A binder at this site on a bacterial tautomerase faces a chemically mixed surface. Leucines and an alanine lie among acidic and basic side chains, mostly on helices, so covering the greasy patches risks cutting charges off from water.

Target: MPIQVIASEGVLSASAEQEIFTKLTDLLLELNGLSKSTFMKPNVIGEITIIPKGRTFSGGKPTAIVIFELKVPSIVLPTRDLQLAWIQRATEIVLEAASGTISKDRIWGNVTYAVDGLWGINGHAYTNSEIGAVLAGQAAPY

Starting antibody Fv: VH: QITLKESGPTLVKPTQTLTLTCTVSGFSLTKALINWIRQPPGKALEWLGVIWYFDLKVYNAAFMSRLTITKDNSKNQVVLTMNNMDPVDTATYYCARTDLSLGHTFFDYWGQGTLVTVSS VL: DIQMTQSPSSLSASVGDRVTITCKASQDISIFLAWYQQKPGKAPKLLIYDASNRLTGVPDRFSGSGYGTDFTFTISSLQPEDIATYFCQQNKDFPKTFGQGTKLEIK

Backbone model:
């Protein structure tokens, strides 16, 4: 489940980059009741992309920004409460890690849901039902 | 020992503003959501709104023009304010907790409720 | 808004009877339905969450099932202390909405 962060150069320090992914991973697992899942935790993956100064835009004008993107099967964050909580709390994690280099109105987030049956882990295309069975201890992971 | 307790006036005149306080114990308002729900006599429960630890607020659209929810984390208090009260707003008012930390979105603990009567 | 239609609105049954209450959602709520018990003069108490999960400490005579739009709450053997109003609540989306309740009486 990739967490992707795109940030303008200078917004995040190297230590802040590591802090963000630790906190976002823990948040995602928490909001889905998966904090103790040995299967799911290593399958929360991420990367950061740093964009050179002057090459990020808002309203067509050069602007320092942060974008966080989450790609997940539709059984992750399945209720409106959890969706609101993810966006709000992930935004606060980024804002705190930036330590005053960017304001909250320069942070964007989105969530993209995979079509059921097209979530690849270890070369297997999981359905929501298959993931659920593994998480319930009713099946072994592929 | 998780507890919630509603306090405030039990009688309000039409057009007045109702202010109710939910006082919580045994958990932190920085980690849980507090909902306000009411139950008119003999009728279904109505969800009014919710407040979270970063002051995220979601109101029921039917009430949002006259409803404000605020909190004070240091006092363990959440405050409901409802303007322009009408006799149809007579109900028992509850505060209730939601704890999203396990992916739960239901109301796990409720206050005892307080009956508010709106009479001319 | 997601409307919850609960049936029946009232029910009389004898001790030991099997009692069944249904809720229908106006749109798909997956499993995100809870069942509450409200005894006369008391605050509601959560019994069942995520359609079928019994909260710790709730007697095993209480159960729930369903998915999507159609949900069932069952008391397998009615006890005298089960006199209450029972209601469902969807927690899929805002506003949170409740069934109108089923008043259960012992005959």

All structures and binding outcomes here are a model's predictions, not measurements. Numbering is sequential along each chain. Binder residues are marked VH or VL, and unmarked ones belong to the target. Each mutant is built on and compared with the reference, the best design so far.

## VH L102D

Q: What does an acid do in place of this CDR-H3 leucine?

A: VH L102D is predicted to be strongly deleterious. The leucine grazes target E30 and G33, whereas the mutant cannot be placed reliably. Repulsion from E30 is a plausible cause.

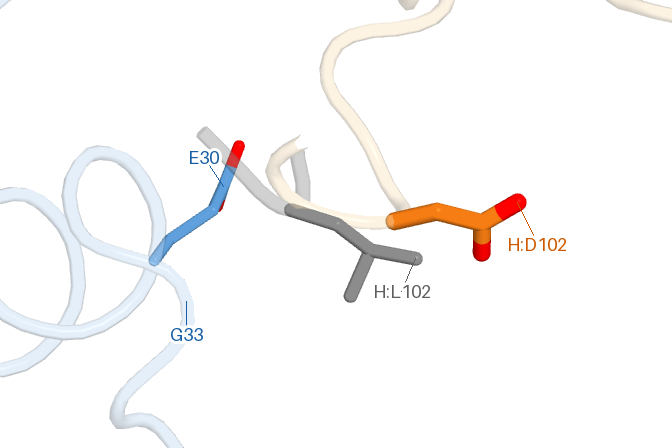
VH L102D overlaid on the reference pose, with the old side chain gray, the new one orange, and target E30 and G33 blue. Here and below, any dashes link polar atoms that lie close in one sampled model; a bond that most other predictions lack is treated as absent in the text.

## VH L100M with VL K96N

Q: How do methionine in CDR-H3 and asparagine in CDR-L3 fare together?

A: Predicted affinity falls sharply with VH L100M/VL K96N, leaving the pose uncertain. VH L100 lightly contacts E30, L31, D81, L82 and A85, while VL K96 forms a salt bridge with D81. Neutral asparagine cannot keep that charge pair, though either edit could be responsible.

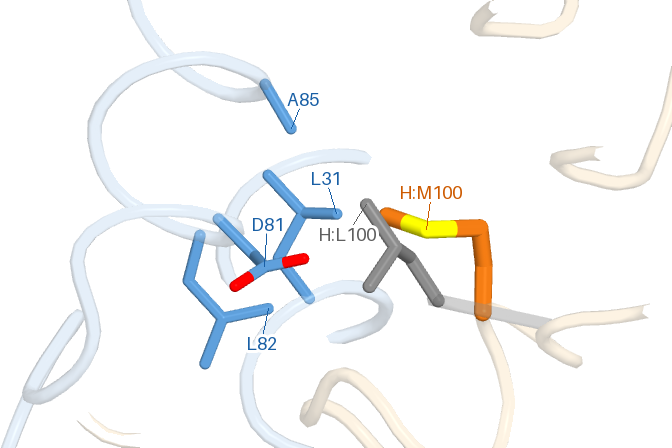
VH L100M overlaid on the reference pose beside L31, D81, L82 and A85.

## VH L100F with VL N91R

Q: What about larger residues in both loops?

A: VH L100F/VL N91R is much less likely to bind, by the model, and finds no dependable placement. VL N91 skims T79 and D81, and VH L100 also lies near D81. Crowding is possible, but the edits cannot be separated.

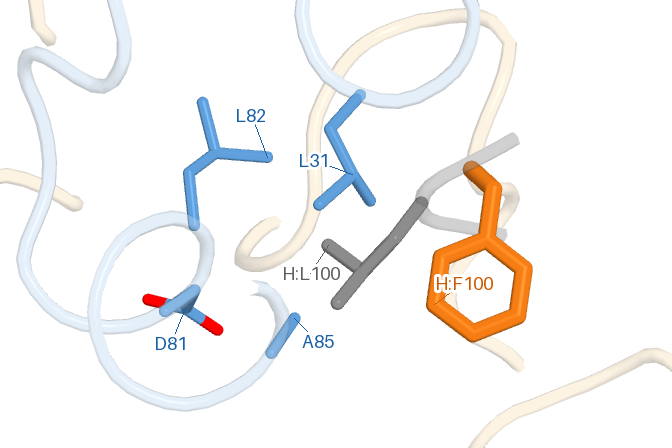
VH L100F superimposed on the reference near L31, D81, L82 and A85.

## VL K96R

Q: Does it matter which basic residue occupies this CDR-L3 position?

A: VL K96R has a negative predicted effect. Lysine pairs with D81, but the arginine mutant's pose is uncertain. Since the charge is retained, the size and shape of lysine's tip probably matter too.

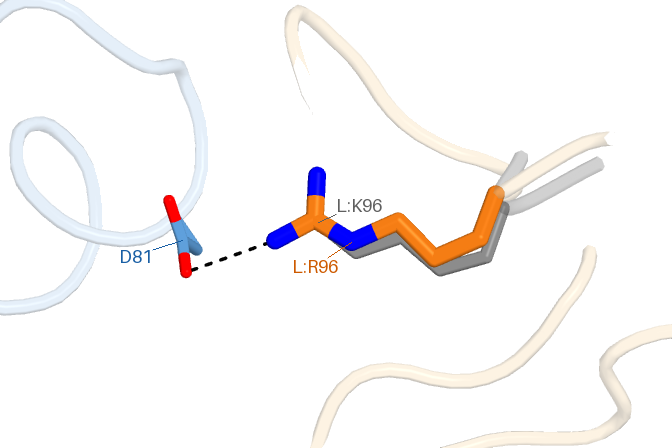
VL K96R beside D81.

## VH G103W

Q: What happens when a CDR-H3 glycine becomes tryptophan?

A: VH G103W is predicted to be neutral and is not kept. Glycine brushes E30, L31, G33 and L82, while tryptophan rests against N32 and G33. There seems to be room for a ring, but little reward.

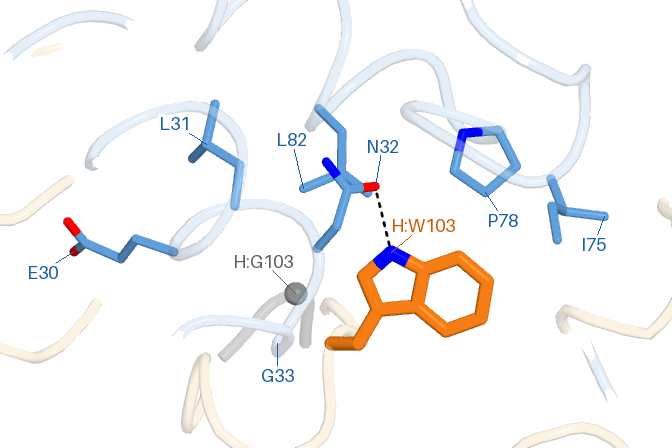
VH G103W near E30, L31, N32, G33 and L82.

## VH G103Y/T105V

Q: And tyrosine there, with valine further along the loop?

A: With VH G103Y/T105V, predicted affinity falls steeply and no reliable pose emerges. VH T105 sits against D81 and L82, and valine removes its hydroxyl beside the acid. That may be costly, but the tyrosine is never tested alone.

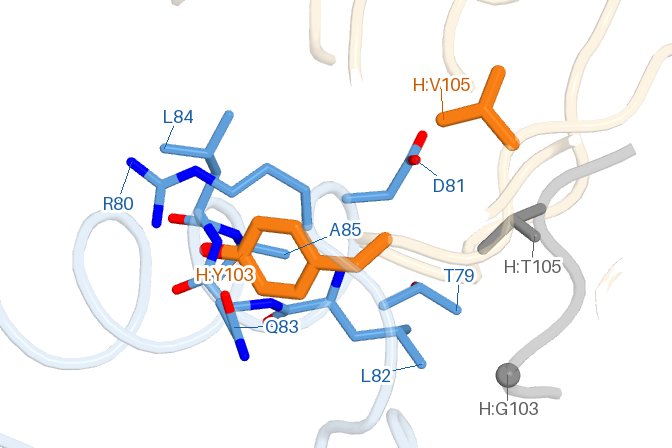
VH G103Y/T105V overlaid on the reference pose near D81 and L82.

## VH F54Y

Q: What does a hydroxyl do on this CDR-H2 ring?

A: Predicted affinity holds about level with VH F54Y, so the reference stays. Phenylalanine contacts Q88, with a backbone hydrogen bond as well. Tyrosine loses that bond but reaches Q88, R89 and E92, perhaps an even trade.

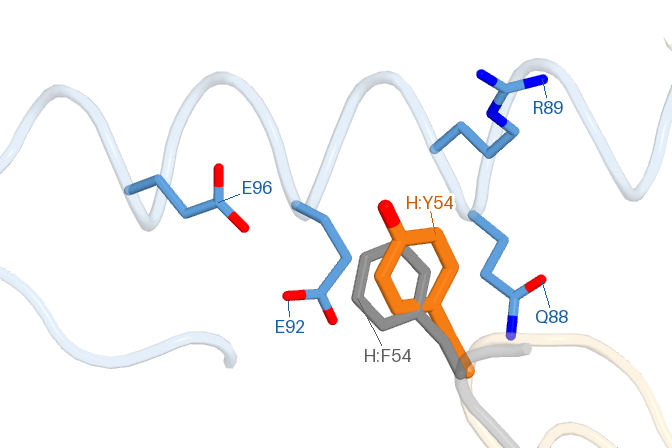
VH F54Y with Q88, R89, E92 and E96.

## VH S101T

Q: How does this CDR-H3 serine respond to an extra methyl group?

A: The predicted effect of VH S101T is strongly negative. Serine only grazes E30, and the mutant has no settled placement. Branching may disturb the loop, as that faint contact explains little.

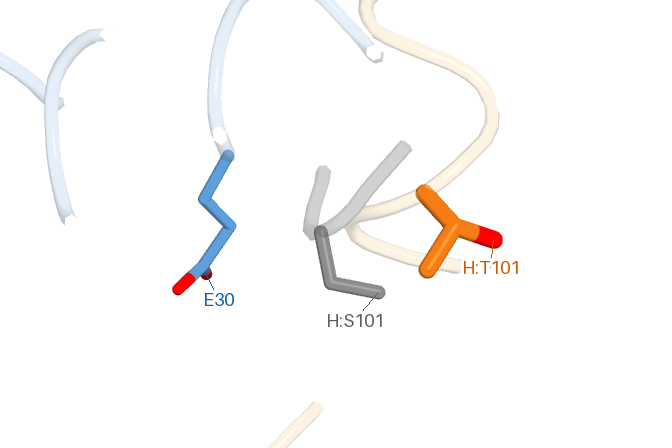
VH S101T overlaid on the reference pose beside E30.

## VH S101N

Q: What about asparagine at the same position?

A: VH S101N is also predicted to be strongly deleterious, again without a trustworthy pose. Both replacements are polar but larger than serine, suggesting tight space near E30 or within the loop.

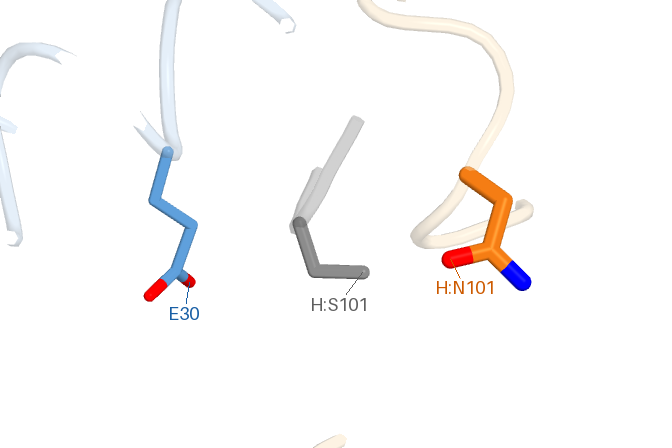
VH S101N superimposed on the reference near E30.

## VH W52F/V58L

Q: What comes of a smaller ring and a longer aliphatic side chain in CDR-H2?

A: Predicted affinity rises, and VH W52F/V58L becomes the reference. The ring's contact moves from A85 to L84, VH position 58 still skims L84, and VH L56 loses contact with Q88. The loop may fit the helix better, though neither edit can claim the credit alone.

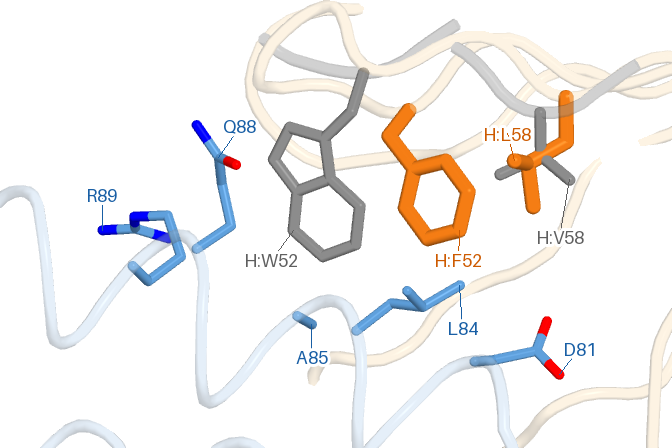
VH W52F/V58L near L84, A85 and Q88.

## VH H104R

Q: How does arginine fare in place of the CDR-H3 histidine?

A: By the model, VH H104R is far less likely to bind. The histidine has no consistent target contact and the mutant's placement is unresolved, so contacts offer no explanation. Histidine might support the loop's shape.

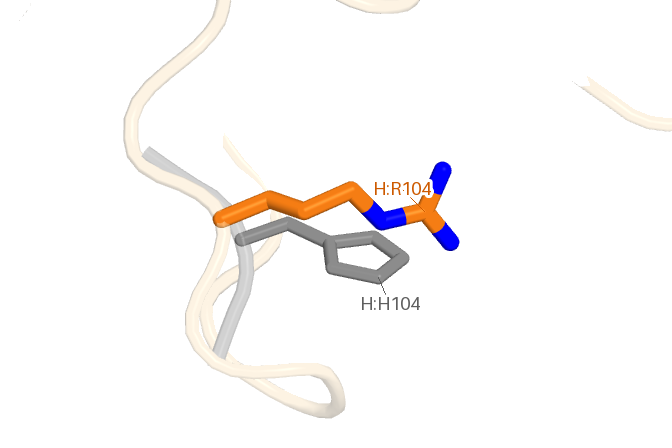
VH H104R overlaid on the reference pose, with no target residue near enough to draw.

## VL D93E/F94W

Q: What if two CDR-L3 neighbours grow while keeping their chemical character?

A: VL D93E/F94W has a large negative predicted effect. VL D93 lies against R80, and VL F94 against R80, D81 and L84. The mutant cannot be positioned confidently, perhaps because one or both replacements crowd the helix.

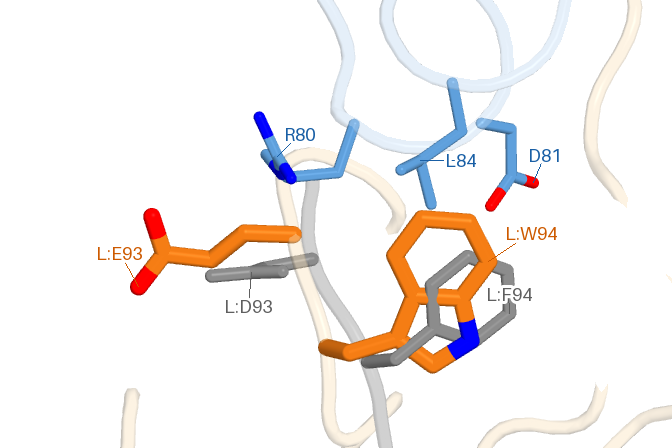
VL D93E/F94W beside R80, D81 and L84.

## VL K92M

Q: Does this CDR-L3 position need its charge?

A: VL K92M is predicted to be neutral and is not carried forward. Methionine loses lysine's hydrogen bond to the P78 backbone but keeps the backbone-to-backbone bond with R80. That bond needs no side-chain amine, which may explain the tolerance.

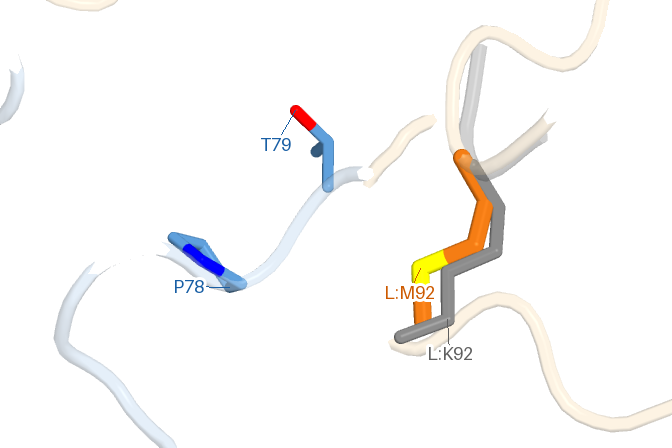
VL K92M beside P78 and T79.

## VL S30I

Q: What does a hydrophobic replacement do in CDR-L1?

A: VL S30I is predicted to be beneficial and joins the reference. Neither serine nor isoleucine makes a lasting target contact, so the gain is unexplained. An indirect effect on the loop is possible.

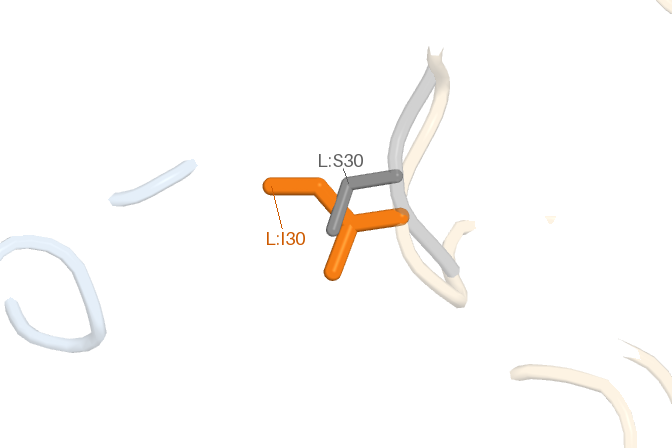
VL S30I, with no target residue near enough to draw.

## VL F94L

Q: What happens when leucine replaces the CDR-L3 phenylalanine?

A: Predicted affinity rises with VL F94L, which is kept. Leucine retains R80 and D81 but releases L84. Across the interface, VH F52 moves from L84 to A85, VH Y53 trades packing against R89 for a hydrogen bond to E30, and VH F54 shifts its packing from Q88 to L31. The smaller side chain may let the whole Fv settle differently.

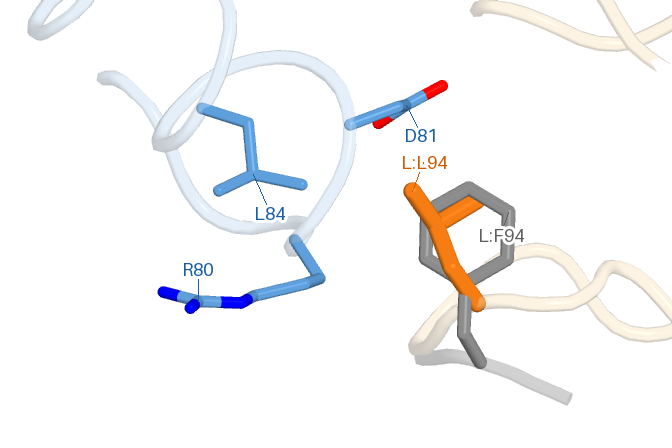
VL F94L beside R80, D81 and L84.

## VH T105D with VL D93E

Q: How do a new acid in CDR-H3 and a longer one in CDR-L3 combine?

A: VH T105D/VL D93E is predicted to be strongly deleterious, with no dependable pose. VH T105 now hydrogen-bonds to D81 and contacts L82, while VL D93 only brushes R80. Aspartate could repel D81, but VL D93E appears in both this and an earlier losing pair and may contribute.

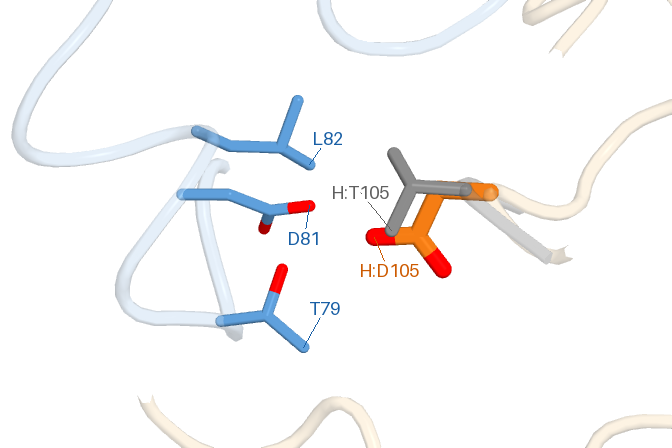
VH T105D overlaid on the reference pose near T79, D81 and L82.

## VH F52R

Q: What does a positive charge do in place of this CDR-H2 ring?

A: Predicted affinity falls sharply with VH F52R, and the pose becomes uncertain. Phenylalanine covers A85, as tryptophan once did. That nonpolar patch probably offers little compensation for burying a charge.

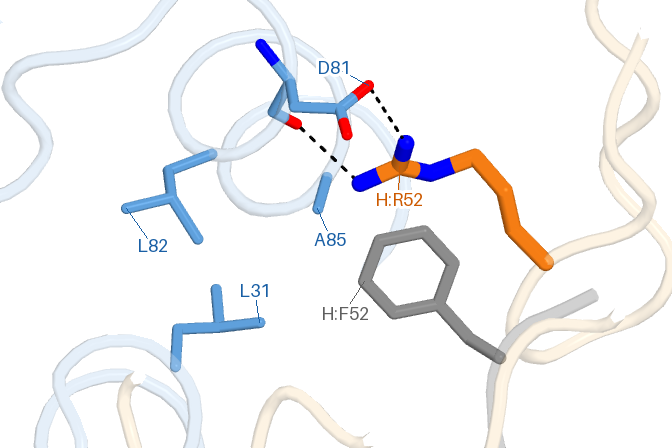
VH F52R near L31, D81, L82 and A85.

## What this target wants

The best design carries VH W52F/V58L and VL S30I/F94L. By the model, it is far more likely to bind than the start, and its interface is confidently predicted.

Final design: VH: QITLKESGPTLVKPTQTLTLTCTVSGFSLTKALINWIRQPPGKALEWLGVIFYFDLKLYNAAFMSRLTITKDNSKNQVVLTMNNMDPVDTATYYCARTDLSLGHTFFDYWGQGTLVTVSS VL: DIQMTQSPSSLSASVGDRVTITCKASQDIIIFLAWYQQKPGKAPKLLIYDASNRLTGVPDRFSGSGYGTDFTFTISSLQPEDIATYFCQQNKDLPKTFGQGTKLEIK

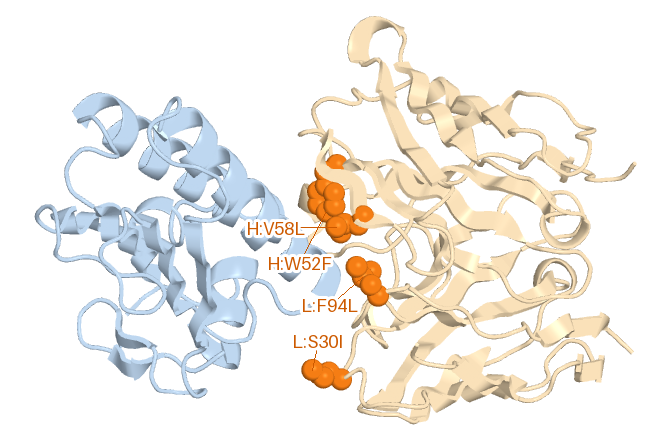
The final complex, with the target pale blue, the binder pale orange and the changed side chains as orange spheres.

The predictions favor specific polar partners for target D81: a salt bridge from VL K96 and a hydrogen bond from VH T105. VH Y53 hydrogen-bonds to E30, and VL position 92 holds R80 through its backbone, with either lysine or methionine.

Around these, they favor moderately sized hydrophobic side chains. VH F52, VH L56 and VH L58 line the helix from D81 to Q88. VH F54 covers L27, L31 and R89, and VH L100 also meets L31. VL F32 rests against P78 and T79, and leucine outperforms phenylalanine at VL position 94, beside R80 and D81. Isoleucine is preferred at VL position 30 despite lacking a steady contact.

The predictions argue against arginine at VH positions 52 and 104 or VL position 96, an acid at VH position 102 near E30, and enlarging VH S101. An added acid or extra bulk near D81 also looks risky, though that evidence comes mostly from paired edits.